# Side-chain swaps in an antibody Fv against Gar1

The target was the H/ACA RNA-protein complex protein Gar1 from a Methanomicrobia archaeon.

Target sequence: MATKGKRLGTVLHVLNDQVIVRSGKLNIKRVLNATVVTAEKQQIGTVYDVFGPVGHPYVSIKVFASVKREELPQMTVFLR

Starting Fv, numbered sequentially along each chain: VH: EVKLQESGPSLVKPSQTLSLTCSVTGDGSNRPVNSWIRQFPGNRLEYMGFVLTNGETHYNPSLKSRISITRDTSKNQYYLDLNSVTTEDTAVYYCANGVIGYWGQGTTVTVSS VL: DIELTQSPATLSVTPGNSVSISCRASQSTTDSGGRDWVFWYQQKSHESPRLLIKYLDRLVSGIPSRFSGSGSGTDFTLSINSVETEDLAVYFCQQTDNEGLTFGGGTKLEIK

A model of the two together, with the target as the first chain:
């Protein structure tokens, strides 16, 4: 059982080159600047910022230009 | 570069509602969250709340009975309503794009009879 | 609510010397995963606050490397190595927990 690709959360919405993910508890030191992937291991971007209540934070991800951002809402995403 | 500008009345009477607008413009990465922060005379800062572009909010518990933060994504504008103000609400009001990332210039609001 | 107490309230320094600004929390800011959600801001006269340090010790892009953050639990420090005259400002710490965000009362850095 591979534990790589820990679930980060679900994409709420997109603004420009960023998406917001609602997450559970996080290890900030490991999450900042981490690469984010889909269930199919497609890289979508890097964690840019973490905010909100520390037990249920929001995570903003700076999305790579090659990614079709309009397809991301409601997707579950993972840390690589 | 993202630019934020607060606007609204500079004088509000006690018991009224303070209503402010934050306009977000400019080239660059616009964050999908906007916050309101105020600074009292004597420099003390107080986080008020934030709103995501999808409409979800988080409010400072000390204000949650009086505060409303909303947005109009087509205008890229964010709004603060603070009900039932008193002289203790006199402050400089800032909006920020991101969670306290890129701050506007602030607008001074005085609550006085 | 976690209250943040900054000390000193005012600090006078000759350019080139180094300073430290203290921020003490009324309870631990460390979350269950060992994380400290602490931030530092600079506010120059007639300007908005500007973020210097995020997540305890992460320097914001574009901020000079003479600024650094450290600490854990209840005690946090902003350090400025070799202060420059442009560093004249008020400095604020800020913490985030499950109830919200609170700021310290500020420390005014004056240049001799």
């Amino acid at each position: 059982m591979a534990t790589k690709g820990k679930r980060l959360g679900t994409v709420l919405h997109v603004l420009n080159d960023q998406v917001i993910v609602r997450s559970g508890k996080l290890n900030i030191k490991r999450v900042l600047n981490a690469t984010v992937v889909t269930a199919e291991k497609q890289q979508i971007g890097t964690v840019y910022d973490v905010f909100g209540p520390v037990g249920h934070p929001y995570v903003s991800i700076k999305v790579f230009a090659s990614v079709k951002r309009e397809e991301l809402p409601q997707m579950t995403v993972f840390l690589r | 570069e993202v630019k934020l500008q607060e606007s609204g009345p500079s004088l509000v009477k006690p018991s009224q509602t303070l209503s402010l607008t934050c306009s977000v413009t400019g080239d660059g990465s616009n964050r999908p969250v906007n916050s309101w922060i105020r600074q009292f005379p004597g420099n003390r800062l107080e986080y008020m709340g934030f709103v995501l572009t999808n409409g979800e909010t988080h409010y400072n518990p000390s204000l949650k009975s009086r505060i409303s933060i909303t947005r109009d994504t087509s205008k890229n504008q964010y709004y603060l309503d603070l009900n039932s103000v008193t002289t203790e609400d006199t402050a400089v009001y800032y909006c920020a794009n991101g969670v306290i990332g890129y701050w506007g210039q602030g607008t001074t609001v005085t609550v006085s009879s | 609510d976690i209250e943040l107490t900054q000390s000193p309230a005012t600090l006078s320094v000759t350019p080139g010397n180094s300073v430290s600004i203290s921020c003490r929390a009324s309870q631990s800011t460390t979350d269950s995963g060992g994380r400290d959600w602490v931030f530092w801001y600079q506010q120059k006269s007639h300007e908005s606050p500007r973020l210097l340090i995020k997540y305890l010790d992460r320097l914001v892009s574009g901020i000079p490397s003479r600024f650094s953050g450290s600490g854990s639990g209840t005690d946090f420090t902003l350090s400025i190595n070799s202060v420059e005259t442009e560093d004249l400002a008020v400095y604020f710490c800020q913490q985030t927990d499950n109830e919200g965000l609170t700021f310290g009362g500020g420390t005014k850095l004056e240049i001799k």

All structures and effects on binding were computational predictions, not measurements.

## Heavy p.Glu56Asp and light p.Asp36Tyr

Heavy Glu56 (CDR-H2) formed a salt bridge with target Arg22 and a hydrogen bond with Tyr58; light Asp36 (CDR-L1) had no steady contact. With both swaps, predicted association seemed to improve, and they were kept. The shorter Asp56 lost both bonds and Tyr36 found no steady partner, but light Asp31 engaged target Leu26 and Ile28, suggesting an indirect benefit.

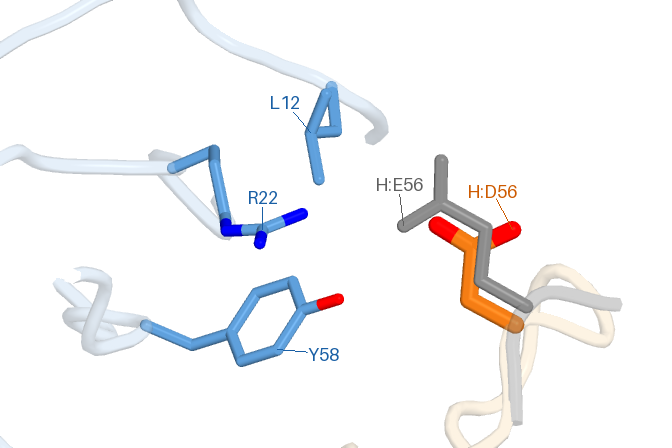
Heavy p.Glu56Asp near target Leu12, Arg22 and Tyr58, with old side chains gray, new ones orange and target residues blue. Each close-up shows one of several predicted models, with close polar atoms joined by dashes; some don't hold up in repeat predictions, and the text doesn't count them.

## Heavy p.Thr53Lys and light p.Gly33Arg

Heavy Thr53 hydrogen-bonded to target His13 and touched Leu15; light Gly33 grazed Leu26 and Asn27. Predicted affinity sank far below the best design so far. Lys53 lost the hydrogen bond, Arg33 made no steady contact, and neighbouring CDR-L1 contacts disappeared. Either long cation may have been a poor fit.

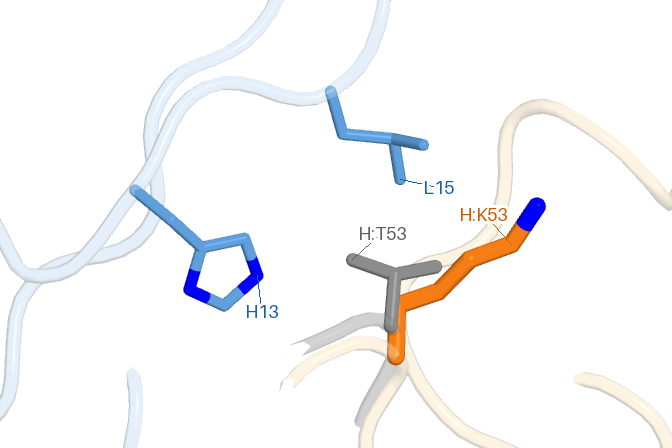
Heavy p.Thr53Lys beside target His13 and Leu15.

## Light p.Asp97Ser and p.Asn98Asp

In CDR-L3, light Asp97 and Asn98 hydrogen-bonded to the backbone of target Val54 and Gly55, respectively. The swaps presumably made the binder inferior in predicted binding. Asp98 bonded to both target residues, but Ser97 lost its backbone pairing, perhaps shifting the loop.

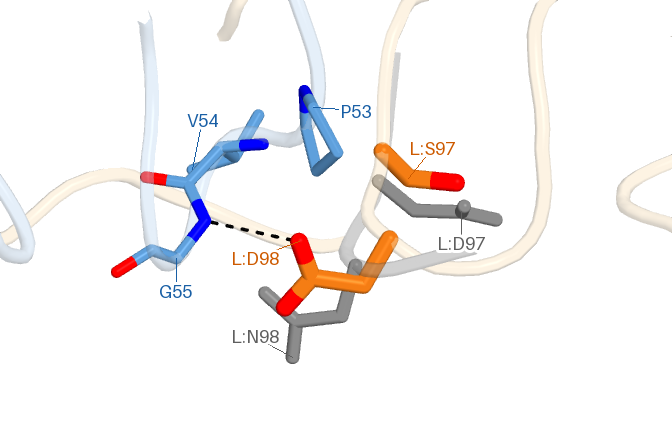
Light p.Asp97Ser and p.Asn98Asp near target Pro53, Val54 and Gly55.

## Heavy p.Leu52Arg and light p.Ser32Gly

Heavy Leu52 rested on target Ile20, Phe51 and Tyr58, while light Ser32 hydrogen-bonded to the backbone of Leu26 and Asn27. The swaps were expected to weaken binding greatly. The mutant could not be placed reliably, plausibly because a charge entered a hydrophobic patch while a hydrogen-bonding hydroxyl was removed.

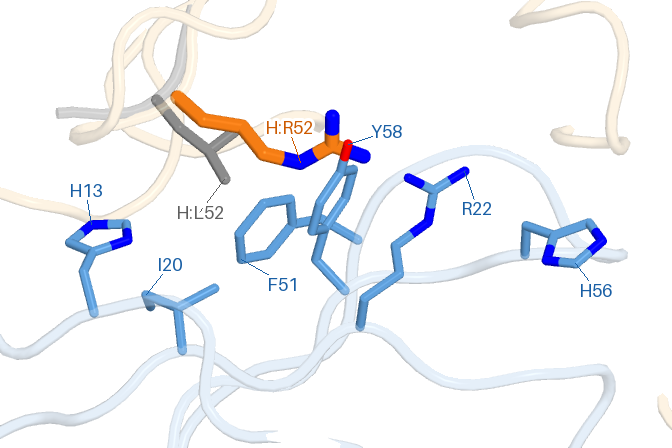
Heavy p.Leu52Arg, overlaid on the earlier pose, near target Ile20, Phe51 and Tyr58.

## Heavy p.Asn30Arg, heavy p.Phe50Gln and light p.Thr96Asp

Heavy Asn30 touched target Asn16, heavy Phe50 lay against Phe51, Gly52 and Tyr58, and light Thr96 grazed Gly52 and Val54. This mutant performed far worse in prediction than the best design so far. Its position on the target was uncertain; lost aromatic packing was one possible cause.

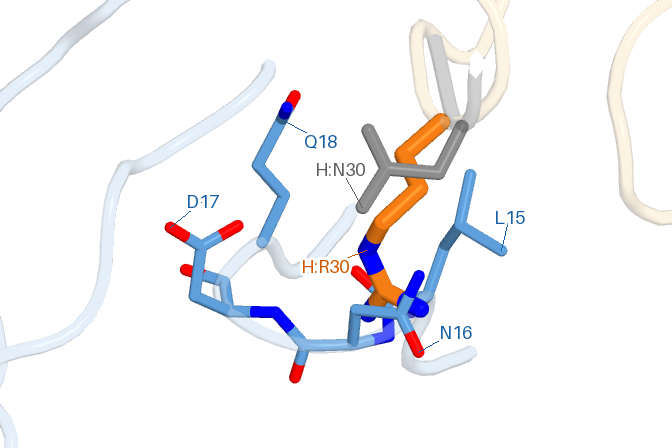
Heavy p.Asn30Arg, overlaid on the earlier pose, near target Leu15, Asn16, Asp17 and Gln18.

## Heavy p.Asn54Met and light p.Trp37Val

Heavy Asn54 touched target His13, and light Trp37 spanned Leu26, Ile28, Val50, Val54 and Pro57. Together, the swaps appeared to disfavor predicted binding strongly. Met54 still reached His13, but Val37 retained only Val54, probably being too small to cover this hydrophobic surface.

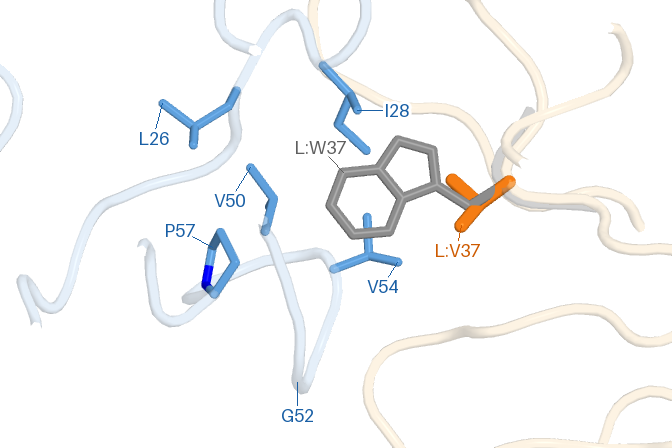
Light p.Trp37Val near target Leu26, Ile28, Val50, Val54 and Pro57.

## Light p.Ser32Gln and p.Trp37Met

Light Ser32 held target residues Lys25 to Asn27, beside the patch covered by light Trp37. With these swaps, modelled association seemed to deteriorate. Gln32 gained a hydrogen bond to target Lys6 but lost the serine's side-chain bonds, and Met37 reached only Ile28 and Val54. A flexible chain apparently replaced the broad indole poorly.

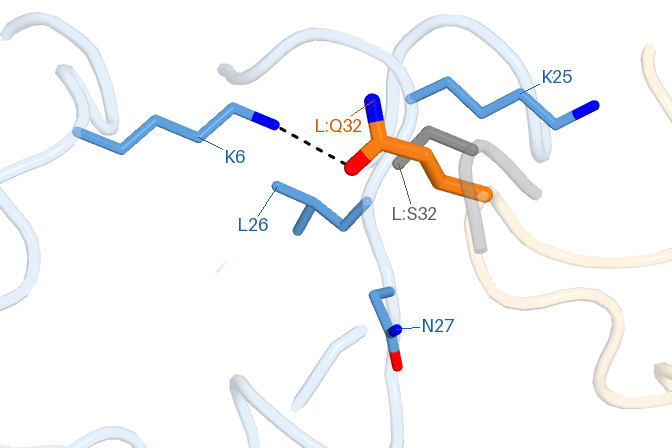
Light p.Ser32Gln near target Lys6, Lys25, Leu26 and Asn27.

## Heavy p.Arg31Asn and p.Thr53Ser

Heavy Arg31 (CDR-H1) leaned on target Tyr48, and heavy Thr53 contacted His13 and Leu15. Predicted affinity rose above the best design so far, and both swaps were carried forward. Ser53 preserved the threonine's contacts, while Asn31 merely brushed Leu15. Heavy Ser29, Pro32 and Phe50 gained contacts, so smaller side chains may have let the loops settle.

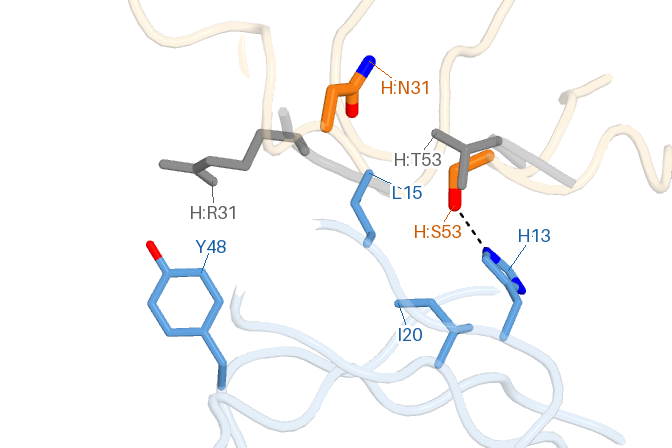
Heavy p.Arg31Asn and p.Thr53Ser near target His13, Leu15, Ile20 and Tyr48.

## Light p.Gly33Ala, p.Asp97Ser and p.Asn98Asp

Light Gly33 lay loosely by target Leu26 and Asn27, Asp97 paired with the Val54 backbone, and Asn98 now only skimmed the surface around Gly55. The swaps presumably left predicted binding far inferior. Ala33 touched target Asn27 and Asp98 bonded to Gly55, but the Val54 pairing and the light Thr30 bond to Lys25 vanished, suggesting that both loops were disturbed.

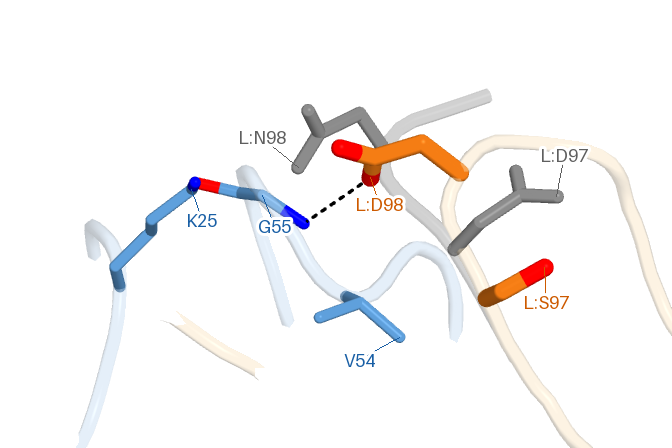
Light p.Asp97Ser and p.Asn98Asp near target Lys25, Val54 and Gly55.

## Heavy p.Val33Leu and light p.Trp37Arg

Heavy Val33 touched target Phe51, and light Trp37 covered its hydrophobic patch. The pair was expected to leave binding about as it was, and was not kept. Leu33 retained Phe51. Arg37 lay along target Ile28, Phe51 and Val54 and hydrogen-bonded to the Gly52 and Pro53 backbone, possibly offsetting lost packing.

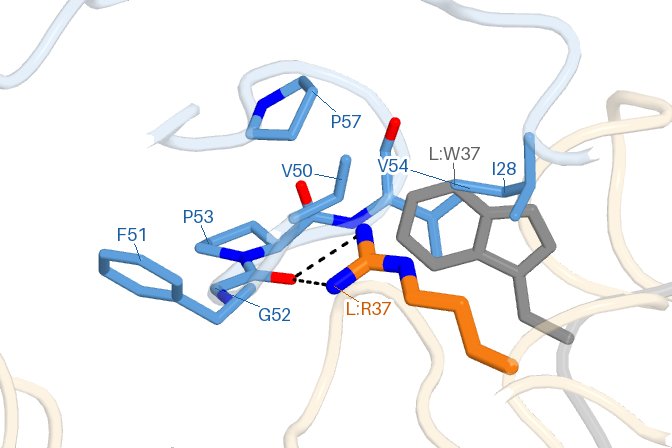
Light p.Trp37Arg near target Ile28, Phe51, Gly52, Pro53 and Val54.

## Heavy p.Asn31Tyr and p.Leu52Trp

Heavy Asn31 brushed target Leu15, and heavy Leu52 sat on Phe51 and Tyr58. In prediction, this mutant performed far worse than the best design so far. Both new rings kept the same partners, but heavy Phe50 lost target Tyr58 and nearby hydrogen bonds broke. Crowding seemed likely, unredeemed by a new salt bridge from light Lys54 to target Asp49.

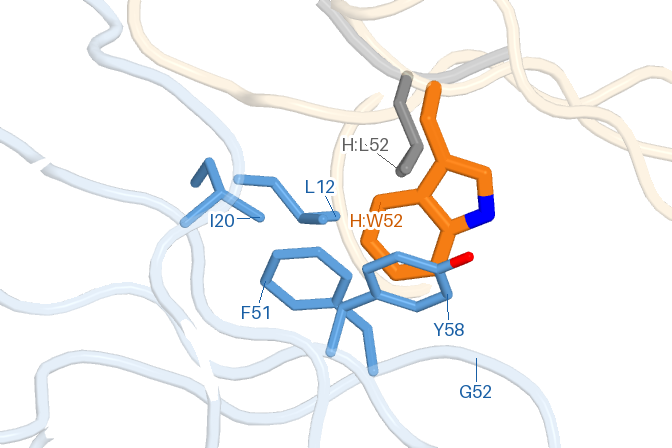
Heavy p.Leu52Trp near target Ile20, Phe51 and Tyr58.

## Light p.Trp37Arg and p.Asp97Ser

Light Trp37 and Asp97 both met target Val54, by packing and backbone pairing respectively. Together, the swaps appeared strongly unfavorable to predicted binding. Arg37 bonded to target Gly52 but not Pro53, and Ser97 again lost the pairing. Since arginine had been tolerated alongside heavy Leu33, Ser97 was the likelier liability.

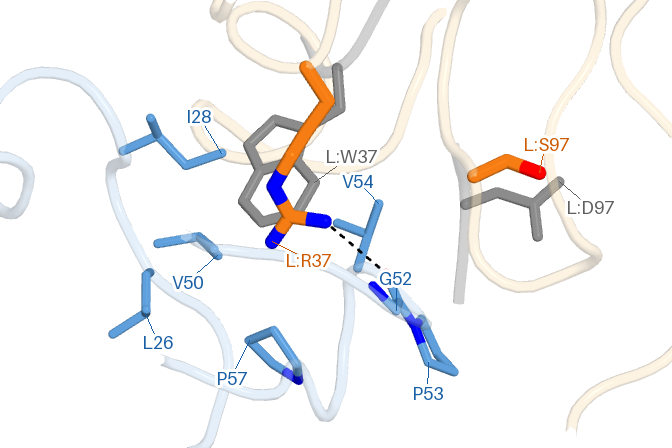
Light p.Trp37Arg and p.Asp97Ser near target Ile28, Gly52, Pro53 and Val54.

## Heavy p.His58Asp and light p.Gly33Ala

Heavy His58 rested on target Pro53, and light Gly33 grazed Leu26 and Asn27. With these swaps, modelled association seemed to deteriorate sharply. Ala33 added no contact, while Asp58 and heavy Phe50 both slipped from Pro53. A small carboxylate probably suited the proline ring poorly.

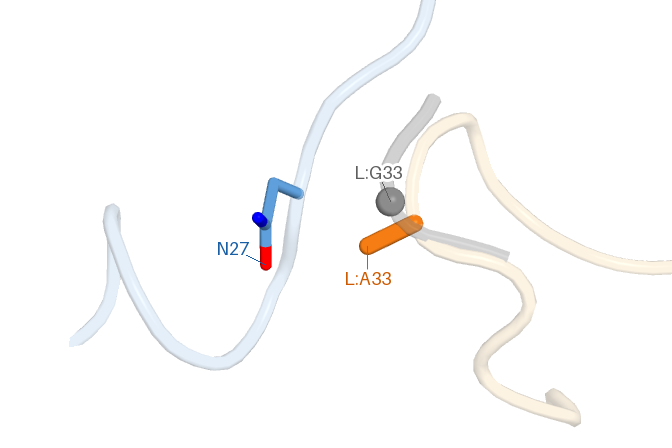
Light p.Gly33Ala beside target Asn27.

## Heavy p.Asn30Asp, light p.Asp97Gly and light p.Gly100Ala

Heavy Asn30 hydrogen-bonded to target Asn16 and Gln18, light Asp97 paired with Val54, and light Gly100 grazed Pro53. Predicted affinity climbed above the best design so far, and all three swaps were kept. Asp30 retained Asn16, and Ala100 had no steady contact. Gly97 lost the Val54 pairing, but light Thr96 took it over, which had not happened with Ser97; glycine's flexibility may have allowed this. Light Glu99 also reached target Pro53, and framework light Lys54 formed a salt bridge with Asp49.

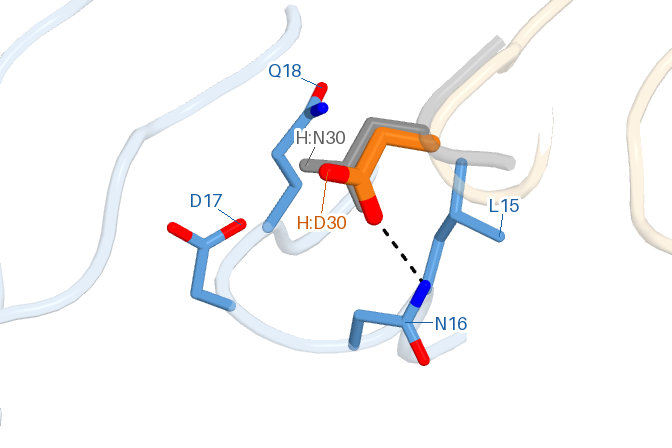
Heavy p.Asn30Asp near target Leu15, Asn16, Asp17 and Gln18.

## Heavy p.Ile100Leu and light p.Gly33Ala

Heavy Ile100 (CDR-H3) had no steady contact, and light Gly33 grazed target Leu26 and Asn27. The swaps presumably made the binder inferior in predicted binding. Leu100 stayed out of contact and Ala33 touched Asn27, so the contacts offered no explanation.

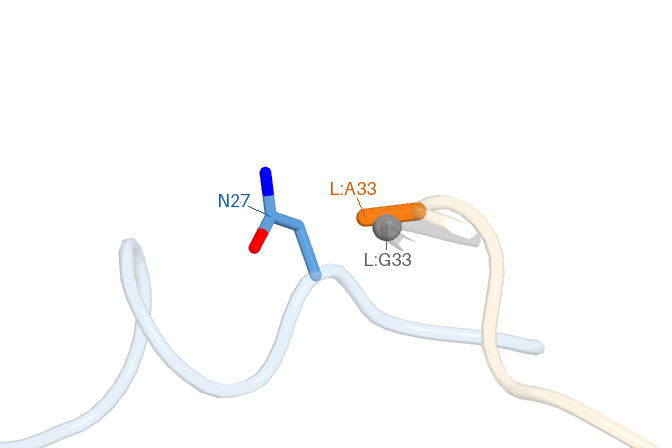
Light p.Gly33Ala next to target Asn27.

## Heavy p.His58Leu, light p.Gly33His and light p.Arg35Lys

Heavy His58 touched target Pro53, light Gly33 bordered Asn27, and light Arg35 lay on Ile28 and the like-charged Lys29. The swaps were expected to weaken binding. Leu58 kept Pro53, although light Leu101 lost it; His33 hydrogen-bonded to Asn27, and Lys35 retained only Ile28. Every mutant replacing Gly33 had fared worse, hinting that the loop needed glycine, though that swap was never isolated.

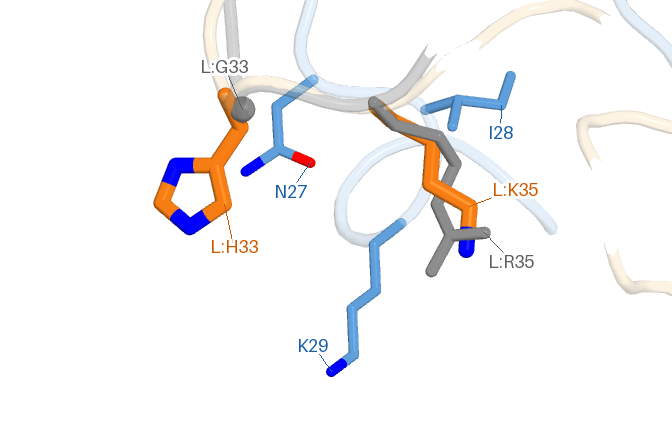
Light p.Gly33His and p.Arg35Lys near target Asn27, Ile28 and Lys29.

## What the predictions favored against Gar1

The best design overall carried heavy p.Asn30Asp, p.Arg31Asn, p.Thr53Ser and p.Glu56Asp with light p.Asp36Tyr, p.Asp97Gly and p.Gly100Ala. Its interface was confidently modelled, and its predicted binding far exceeded that of the start.

Final sequence: VH: EVKLQESGPSLVKPSQTLSLTCSVTGDGSDNPVNSWIRQFPGNRLEYMGFVLSNGDTHYNPSLKSRISITRDTSKNQYYLDLNSVTTEDTAVYYCANGVIGYWGQGTTVTVSS VL: DIELTQSPATLSVTPGNSVSISCRASQSTTDSGGRYWVFWYQQKSHESPRLLIKYLDRLVSGIPSRFSGSGSGTDFTLSINSVETEDLAVYFCQQTGNEALTFGGGTKLEIK

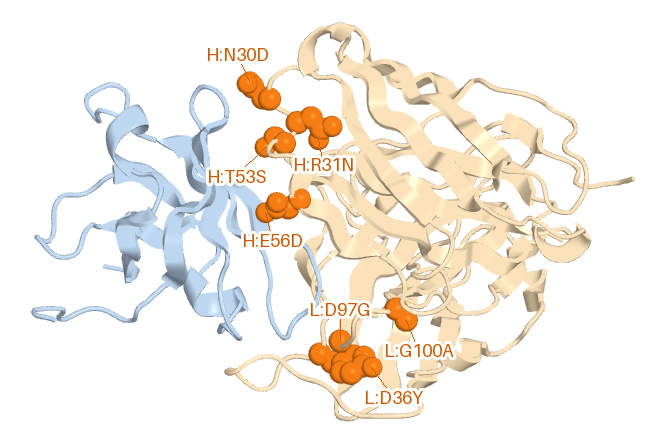
The final complex, with the target pale blue, the binder pale orange and changed side chains as orange spheres.

Because swaps were always combined, preferences at single positions remained inferences. The predictions favored hydrophobic cover of target Leu15, Ile20, Phe51 and Tyr58 by heavy Pro32, Val33, Phe50, Leu52 and Val99, with heavy His58 against Pro53. Small polar residues suited heavy 30, 31, 53 and 56. On the light chain, Trp37 best covered the target patch around Ile28 and Val54, although arginine was tolerated once, and Tyr55 touched Ile28 and Leu32.

The favored designs also hydrogen-bonded to exposed target backbone, at Lys25 to Ile28 through light residues 30 to 32, and at Val54 through CDR-L3. Serine suited light 32, and glycine light 33 and 97. The predictions argued against charge or bulk at heavy 52, lysine at heavy 53, glutamine at heavy 50, aspartate at heavy 58, valine or methionine at light 37, and serine at light 97.